The target is the toxin CcdB from Alphaproteobacteria.

Target sequence: MARFDVYRLAGRGEARFVLDVQADLLDALGTRVVVPLLPQGTAPKPAKRLNPVFMVDDCPFVMITQFMAAVPDRDLKKIIASLSLCQDEITQALDLLLTGF

Starting nanobody (VHH), numbered sequentially along the chain: EVQLVESGGGLVQAGGSLRLFCAASGFTGRLLWTSWLRQAPGKRREWVALIYGSGTLQYADSVKDRFTISRDNAKNTVSLQMNSLKPEDTAIYFCARFEAVYSGGSPSWHLYWGQGTQVTVSS

Predicted complex (target, then binder):
């Protein structure tokens, strides 16, 4: 498991993808901080910079940065993609949420 | 067992009004938002209106000032008042619910859909 990996969580419904946003240095905490990804068109109108849109499996997904949460490592098993090439947009969204910059 | 049931669809003349209802039952998660979406024949599903758990509202530009979303917590329903209807509003309207379900202090996120209700606006 690594920062910027996208996981499918077990469960019901369409919104089962999460993006790992926790630093790799912090891999021994037993939890990872994640944010939900929702298909574009089913999510609220994205706020500029806060809710960037990424392609996952050729479909656009919205990063819902403000709904971040910690999940146990054991829940992060099935990697479906990596958004490491989008790290700048992800980091800017996190900075906006947490610092306002 | 969770259910979302839409109602209130039908046939109406252009310029008329309809009110749609979305009844929710069996949900145990924290409500993040309820939304209305619509799908016209041959078109992709599009977002129409949304109410957050906080009560904050959002509307698509195409329906702003004509549609009003509201929530009745006592009846566990969300409604969509649709005024000044146009033929372009003809679609199947879906209710969707986004929630966080906590187990052992950790959330999972779920998006649920109803079956849809048909709205037809004749010119």
């Amino acid at each position: 498991m690594a920062r910027f990996d996208v996981y499918r969580l077990a469960g019901r419904g369409e919104a089962r993808f999460v993006l790992d946003v926790q630093a790799d240095l912090l891999d021994a905490l037993g939890t990872r901080v994640v944010v939900p990804l929702l298909p574009q068109g089913t999510a609220p109108k994205p706020a500029k910079r806060l809710n960037p849109v990424f392609m996952v499996d050729d479909c656009p997904f919205v990063m819902i940065t403000q709904f971040m949460a910690a999940v146990p490592d054991r829940d992060l098993k099935k990697i479906i993609a990596s958004l490491s090439l989008c790290q700048d947009e992800i980091t800017q969204a996190l900075d906006l949420l947490l610092t306002g910059f | 067992e969770v259910q979302l049931v839409e109602s209130g669809g039908g046939l109406v003349q252009a310029g008329g009004s309809l009110r749609l209802f979305c009844a929710a039952s069996g949900f145990t998660g924290r409500l993040l938002w309820t939304s209305w979406l619509r799908q016209a024949p041959g078109k992709r599903r599009e977002w129409v209106a949304l109410i957050y758990g906080s009560g904050t509202l959002q509307y698509a530009d195409s329906v702003k000032d004509r549609f009003t979303i509201s929530r009745d917590n006592a009846k566990n329903t969300v409604s969509l008042q649709m005024n000044s209807l146009k033929p372009e509003d003809t679609a199947i309207y879906f209710c969707a619910r986004f929630e966080a379900v906590y187990s052992g202090g950790s959330p999972s996120w779920h998006l649920y859909w109803g079956q849809g209700t048909q709205v037809t606006v004749s010119s």

Every structure and binding outcome here comes from computation, not experiment.

## Candidate 1: Y112W

Y112W, in the binder's CDR3, is computed to be neutral and is not kept. Y112 has no steady contact with the target, which may explain the indifference, although the tryptophan variant cannot be placed with confidence.

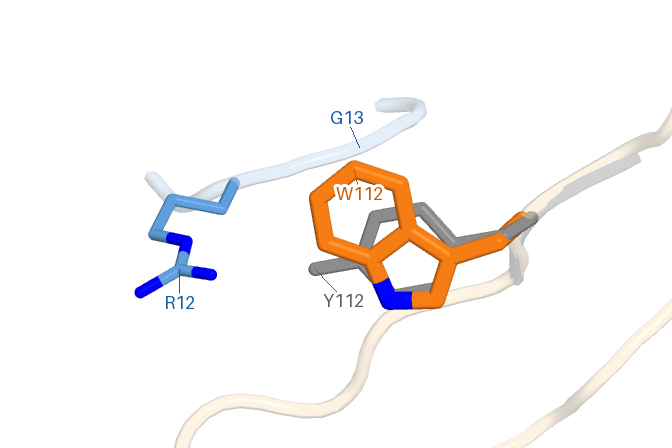
Y112W near target R12 and G13, with the old side chain gray, the new one orange and target residues blue. Each close-up shows one of several predicted models, with close polar atoms joined by dashes; a bond that most other predictions lack is treated as absent in the text.

## Candidate 2: W33F/F98Y

W33F/F98Y is computed to be favorable and becomes the parent sequence. In CDR1, the smaller F33 still meets target L38, P44 and F67. In CDR3, Y98 keeps target L38 and F67 but gives up A15. Binder Q58 also gains a hydrogen bond to the backbone of target K45. The new aromatic pair may fit this hydrophobic patch better, but neither mutation can be credited alone.

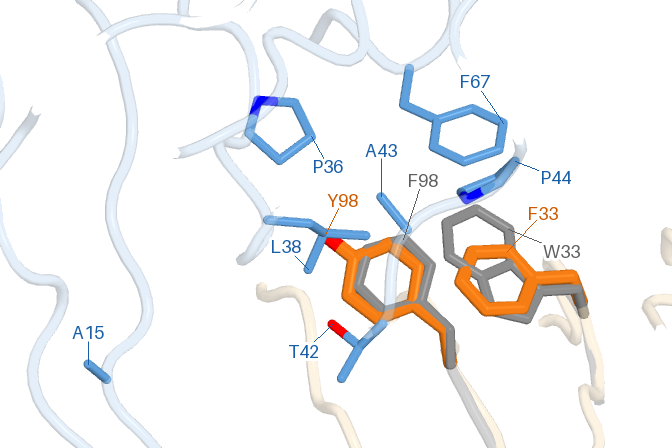
W33F/F98Y with target L38, P44 and F67.

## Candidate 3: L32W/Y52I/W109L

The triple mutation L32W/Y52I/W109L is computed to be strongly unfavorable. In the parent sequence, L32 rests against target F67, Y52 against target P44, and W109 against a broad nonpolar surface formed by target L9, V18, V34, P36, A69 and V71. Leucine probably cannot cover as much as that tryptophan, but with three changes and no reliable model of the complex, the cause stays open.

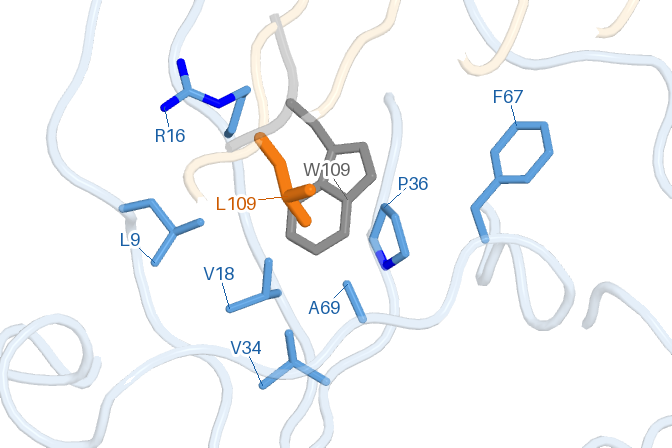
W109L with target L9, V18, V34, P36 and A69.

## Candidate 4: Y98A

For Y98A, the computed effect is strongly unfavorable. Alanine removes the ring that lies against target L38 and F67, and the binder no longer has a well-defined position on the target. A large side chain seems necessary to fill this space.

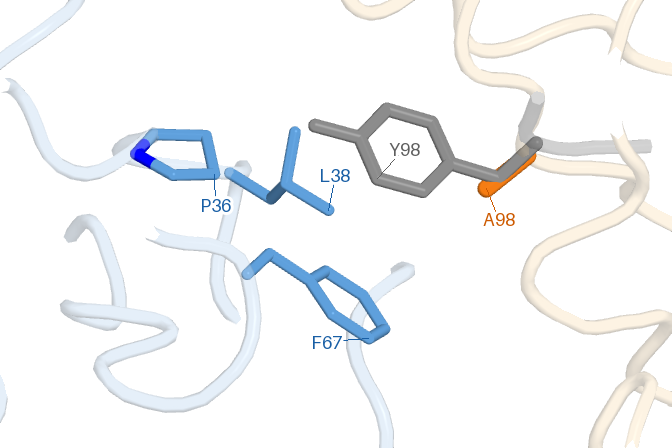
Y98A with target P36, L38 and F67.

## Candidate 5: L111M

L111M is computed to be strongly favorable and is carried forward. Leucine at this CDR3 position touches target T42, while methionine reaches both T42 and L38. Its longer, flexible chain plausibly extends the hydrophobic cluster that binder F33 and Y98 form around target L38.

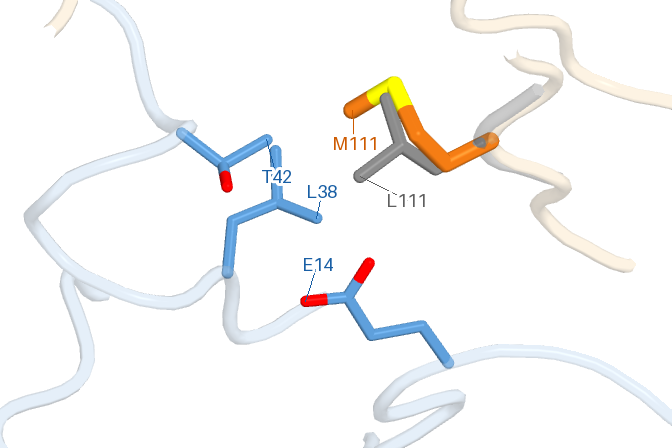
L111M with target E14, L38 and T42.

## Candidate 6: Y52W

In CDR2, Y52W is computed to be unfavorable. Tyrosine and tryptophan both lie against target P44 and F67, so the contacts do not explain the loss. The larger ring finds no new partner and may simply fit less comfortably.

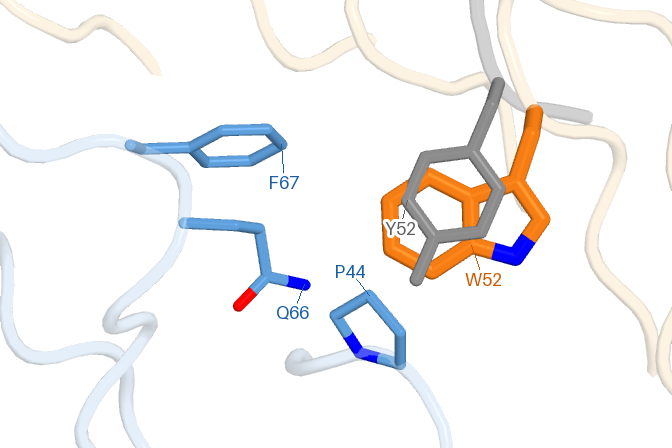
Y52W with target P44, Q66 and F67.

## Candidate 7: Q58E/Y98F

Together, Q58E/Y98F are computed to be strongly unfavorable. In CDR2, Q58 leans on target K45 and hydrogen bonds to its backbone, whereas glutamate only grazes target P44 and K45 despite its complementary charge. F98 retains the ring contacts with target L38 and F67. The lost hydrogen bond, the missing tyrosine hydroxyl or both could be responsible.

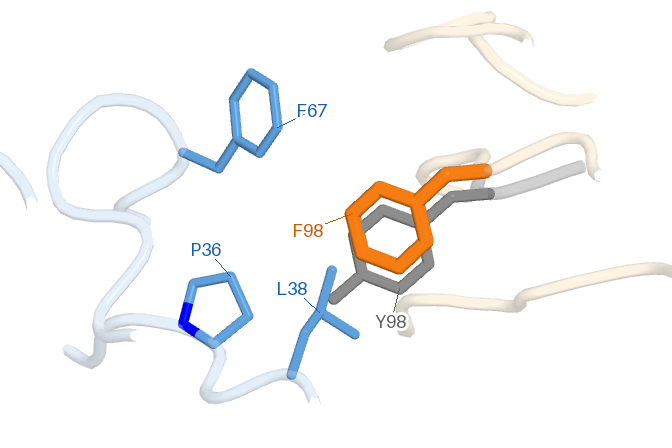
Y98F with target P36, L38 and F67.

## Candidate 8: H110D

H110D is computed to be favorable and joins the parent sequence. At this CDR3 position, a hydrogen bond to target R16 becomes a salt bridge. Pairing a carboxylate with the arginine apparently outweighs two losses: the contact of binder S106 with target P72, and the hydrogen bond between the binder's W109 backbone and target R16.

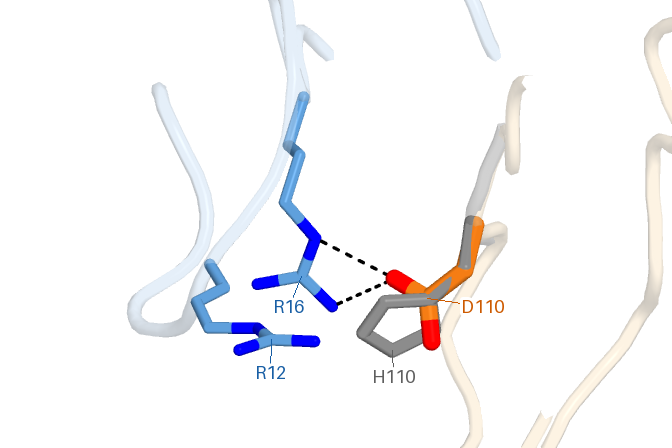
H110D with target R12 and R16.

## Candidate 9: L32I/G104D/D110L

The computed outcome of L32I/G104D/D110L is strongly unfavorable. L110 still touches target R16 but cannot form the salt bridge. I32 keeps target F67, and D104 finds no steady partner where glycine brushed target R74.

Binder S106 regains target P72 but loses its hydrogen bond to target R74, while binder F33 and W109 both lose their hold on target F67. The missing charge pair is a likely contributor among these several changes.

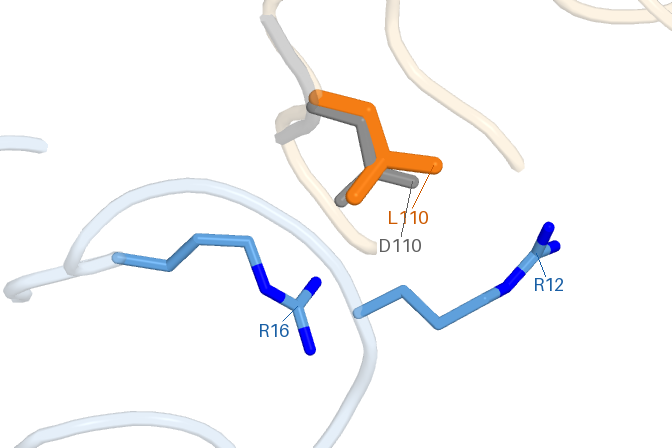
D110L with target R12 and R16.

## Candidate 10: Q58D

On its own, Q58D is computed to be unfavorable. The shorter aspartate gives up glutamine's hydrogen bond to the backbone of target K45 and scarcely reaches that residue. In this setting, a negative charge near the lysine does not appear to replace a well-placed hydrogen bond.

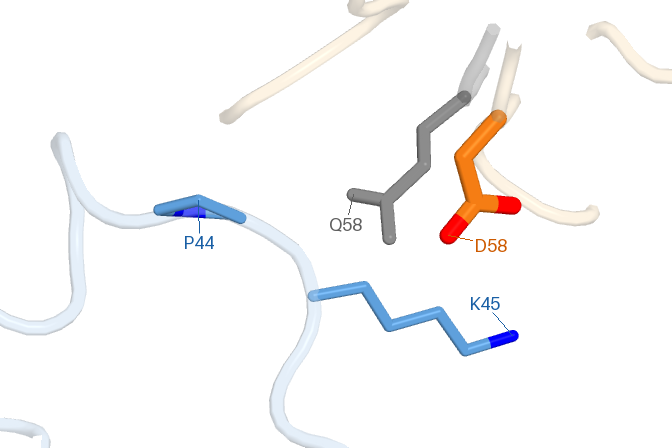
Q58D with target P44 and K45.

## Candidate 11: F33W/Y52E/P107R

F33W/Y52E/P107R is computed to be strongly unfavorable. W33 has the same partners as phenylalanine, but E52 loses target P44, and R107 in CDR3 keeps target A69 while losing V71. The hydrogen bond from binder Q58 to target K45 also disappears.

A new contact between binder W47 and target P44 and a hydrogen bond between the binder's G104 backbone and target R74 do not compensate. Placing two charged side chains beside nonpolar surfaces may account for the cost.

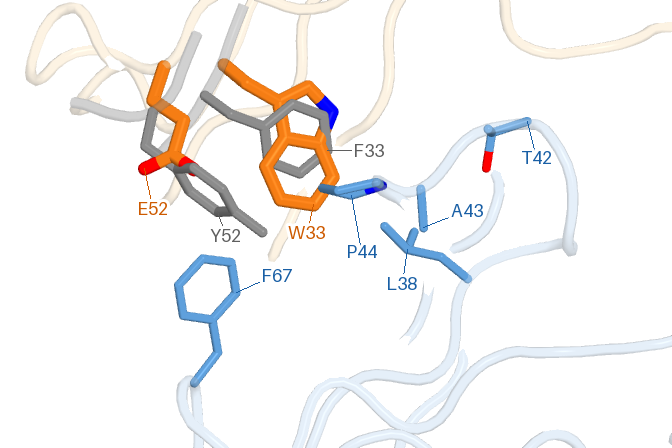
F33W/Y52E with target L38, P44 and F67.

## Candidate 12: L32V/Q58L

With L32V/Q58L, the computed result is strongly unfavorable. Valine shortens the CDR1 side chain that meets target F67, and leucine lacks the amide that bonds to the backbone of target K45. Either could matter, but the modelled complex is too uncertain to show the new contacts.

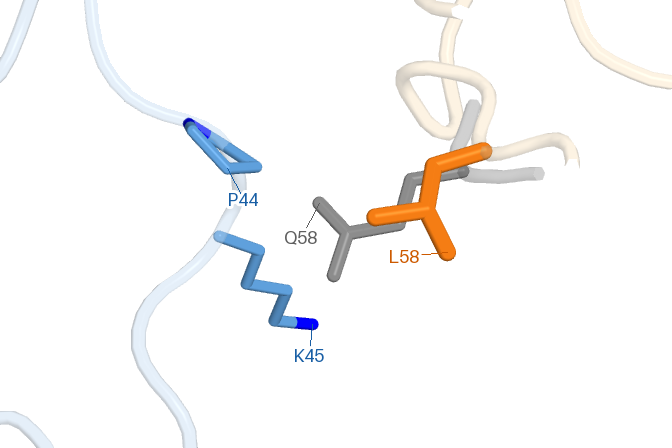
Q58L with target P44 and K45.

## Candidate 13: Q58E/Y98F

Q58E/Y98F, now on a parent sequence carrying D110, is again computed to be strongly unfavorable. E58 loses the hydrogen bond to the backbone of target K45, while F98 stays against target L38 and F67. Binder S106 picks up target P72, which does not rescue the pair.

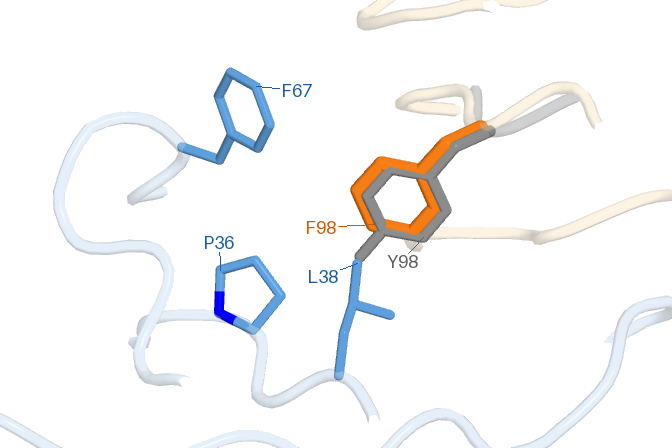
Y98F beside target P36, L38 and F67.

## Candidate 14: Y98F/S106T/D110N

The combination Y98F/S106T/D110N is computed to be strongly unfavorable. Uncharged N110 loses the salt bridge and only skims target R12 and R16. T106 trades serine's hydrogen bonds to target R74 and D75 for contact with P72. F98 keeps its partners, and binder M111 picks up target T42. The lost polar interactions offer a plausible explanation, though Y98F may also contribute.

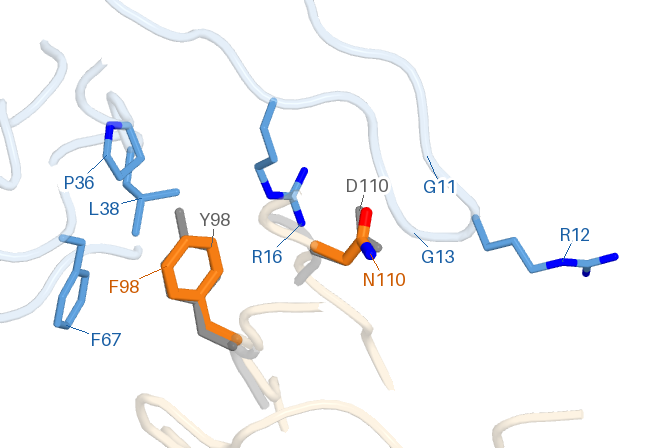
Y98F/D110N with target R12, R16, L38 and F67.

## Candidate 15: L50V/Q58D/P107V

L50V/Q58D/P107V is computed to be favorable, and all three mutations are carried forward. In CDR2, V50 keeps target P44, and D58 replaces the backbone hydrogen bond with a salt bridge to target K45. Framework residue W47 gains target A43 and P44. V107 has only glancing contacts where proline sat against target A69 and V71, and target R74 now bonds to the binder's G104 backbone instead of S106.

Because Q58D alone is unfavorable, context evidently matters. The smaller V50 may let its neighbors settle closer to the target, but no candidate isolates L50V.

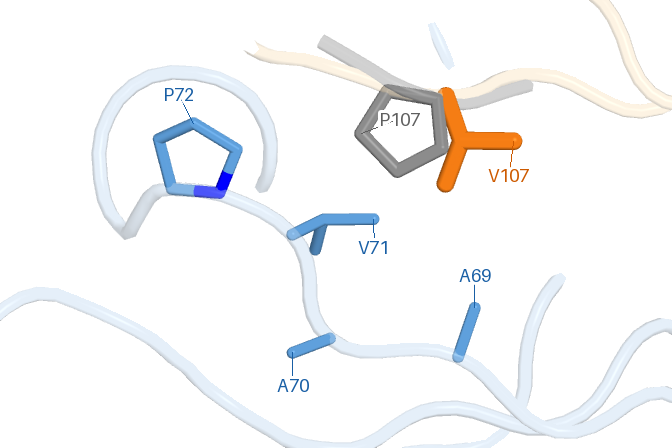
P107V with target A69, A70, V71 and P72.

## Candidate 16: Y52P

Y52P is computed to be strongly unfavorable. Tyrosine covers target P44 and F67, whereas proline makes no lasting contact, and binder W109 loses its hydrogen bond to the backbone of target F67. Besides removing the aromatic ring, proline may distort CDR2.

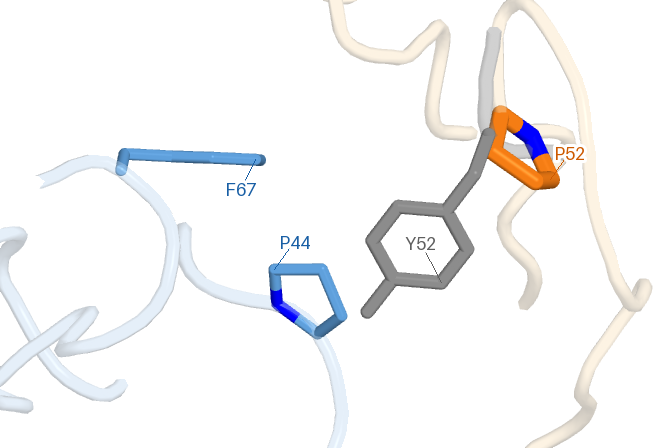
Y52P with target P44 and F67.

## Candidate 17: V50I

For V50I, the computed change is strongly unfavorable. Both side chains touch target P44, but with isoleucine, binder W47 loses target A43. So large a penalty for one extra carbon suggests that space here is tight.

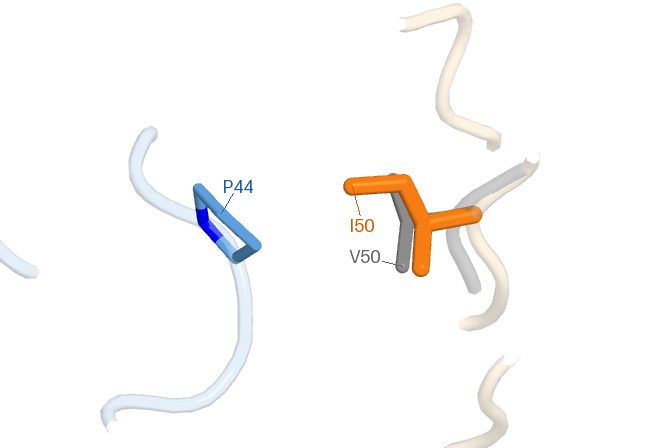
V50I with target P44.

## Candidate 18: D58N

D58N is computed to make little difference, so the parent sequence keeps D58. The salt bridge to target K45 gives way to a faint contact, which suggests that this charge pair adds little and is unlikely to explain the gain in candidate 15 by itself.

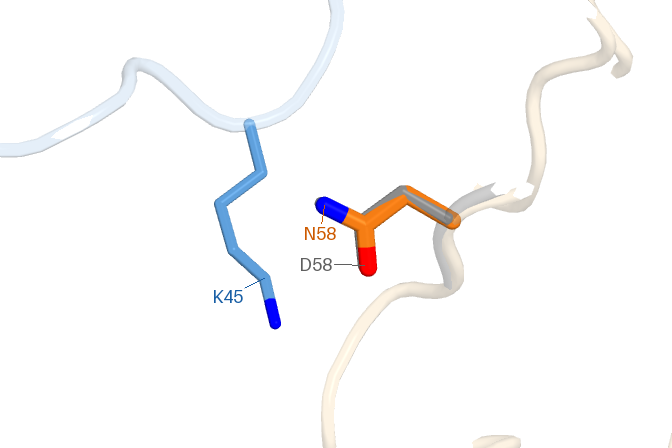
D58N with target K45.

## What the predictions favor

The best design is candidate 15, which carries W33F/L50V/Q58D/F98Y/P107V/H110D/L111M. It is computed to be far more favorable than the starting nanobody, and its interface is modelled with confidence.

Final sequence: EVQLVESGGGLVQAGGSLRLFCAASGFTGRLLFTSWLRQAPGKRREWVAVIYGSGTLDYADSVKDRFTISRDNAKNTVSLQMNSLKPEDTAIYFCARYEAVYSGGSVSWDMYWGQGTQVTVSS

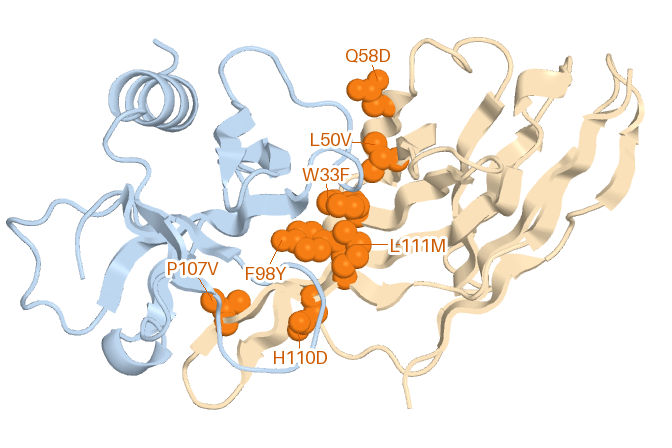
The final complex, with the target pale blue, the binder pale orange and side chains that differ from the start as orange spheres.

The predictions favor a closely fitted hydrophobic cluster over target L38, P44 and F67. The binder supplies aromatic rings at F33, Y52 and Y98, leucine at 32, a flexible methionine at 111 and a compact valine at 50. Binder W109 covers a second nonpolar surface around target V18, V34 and P36, although it is never mutated alone.

Around this core, the best-supported polar choice is binder D110, paired with target R16. Binder S106 hydrogen bonds to target D75, and binder D58 and D61 pair with target K45. The preference at binder position 58 depends on context: glutamine beats aspartate alongside L50 and P107, while aspartate and asparagine do about equally well once both are valine.

On the binder, the predictions argue against removing the ring at 98, putting tryptophan or proline at 52, and enlarging V50 to isoleucine. With less certainty, because the evidence comes from combined mutations, they also discourage shrinking W109, removing the charge at 110, pairing E58 with F98, and placing charged side chains against the target's nonpolar surfaces.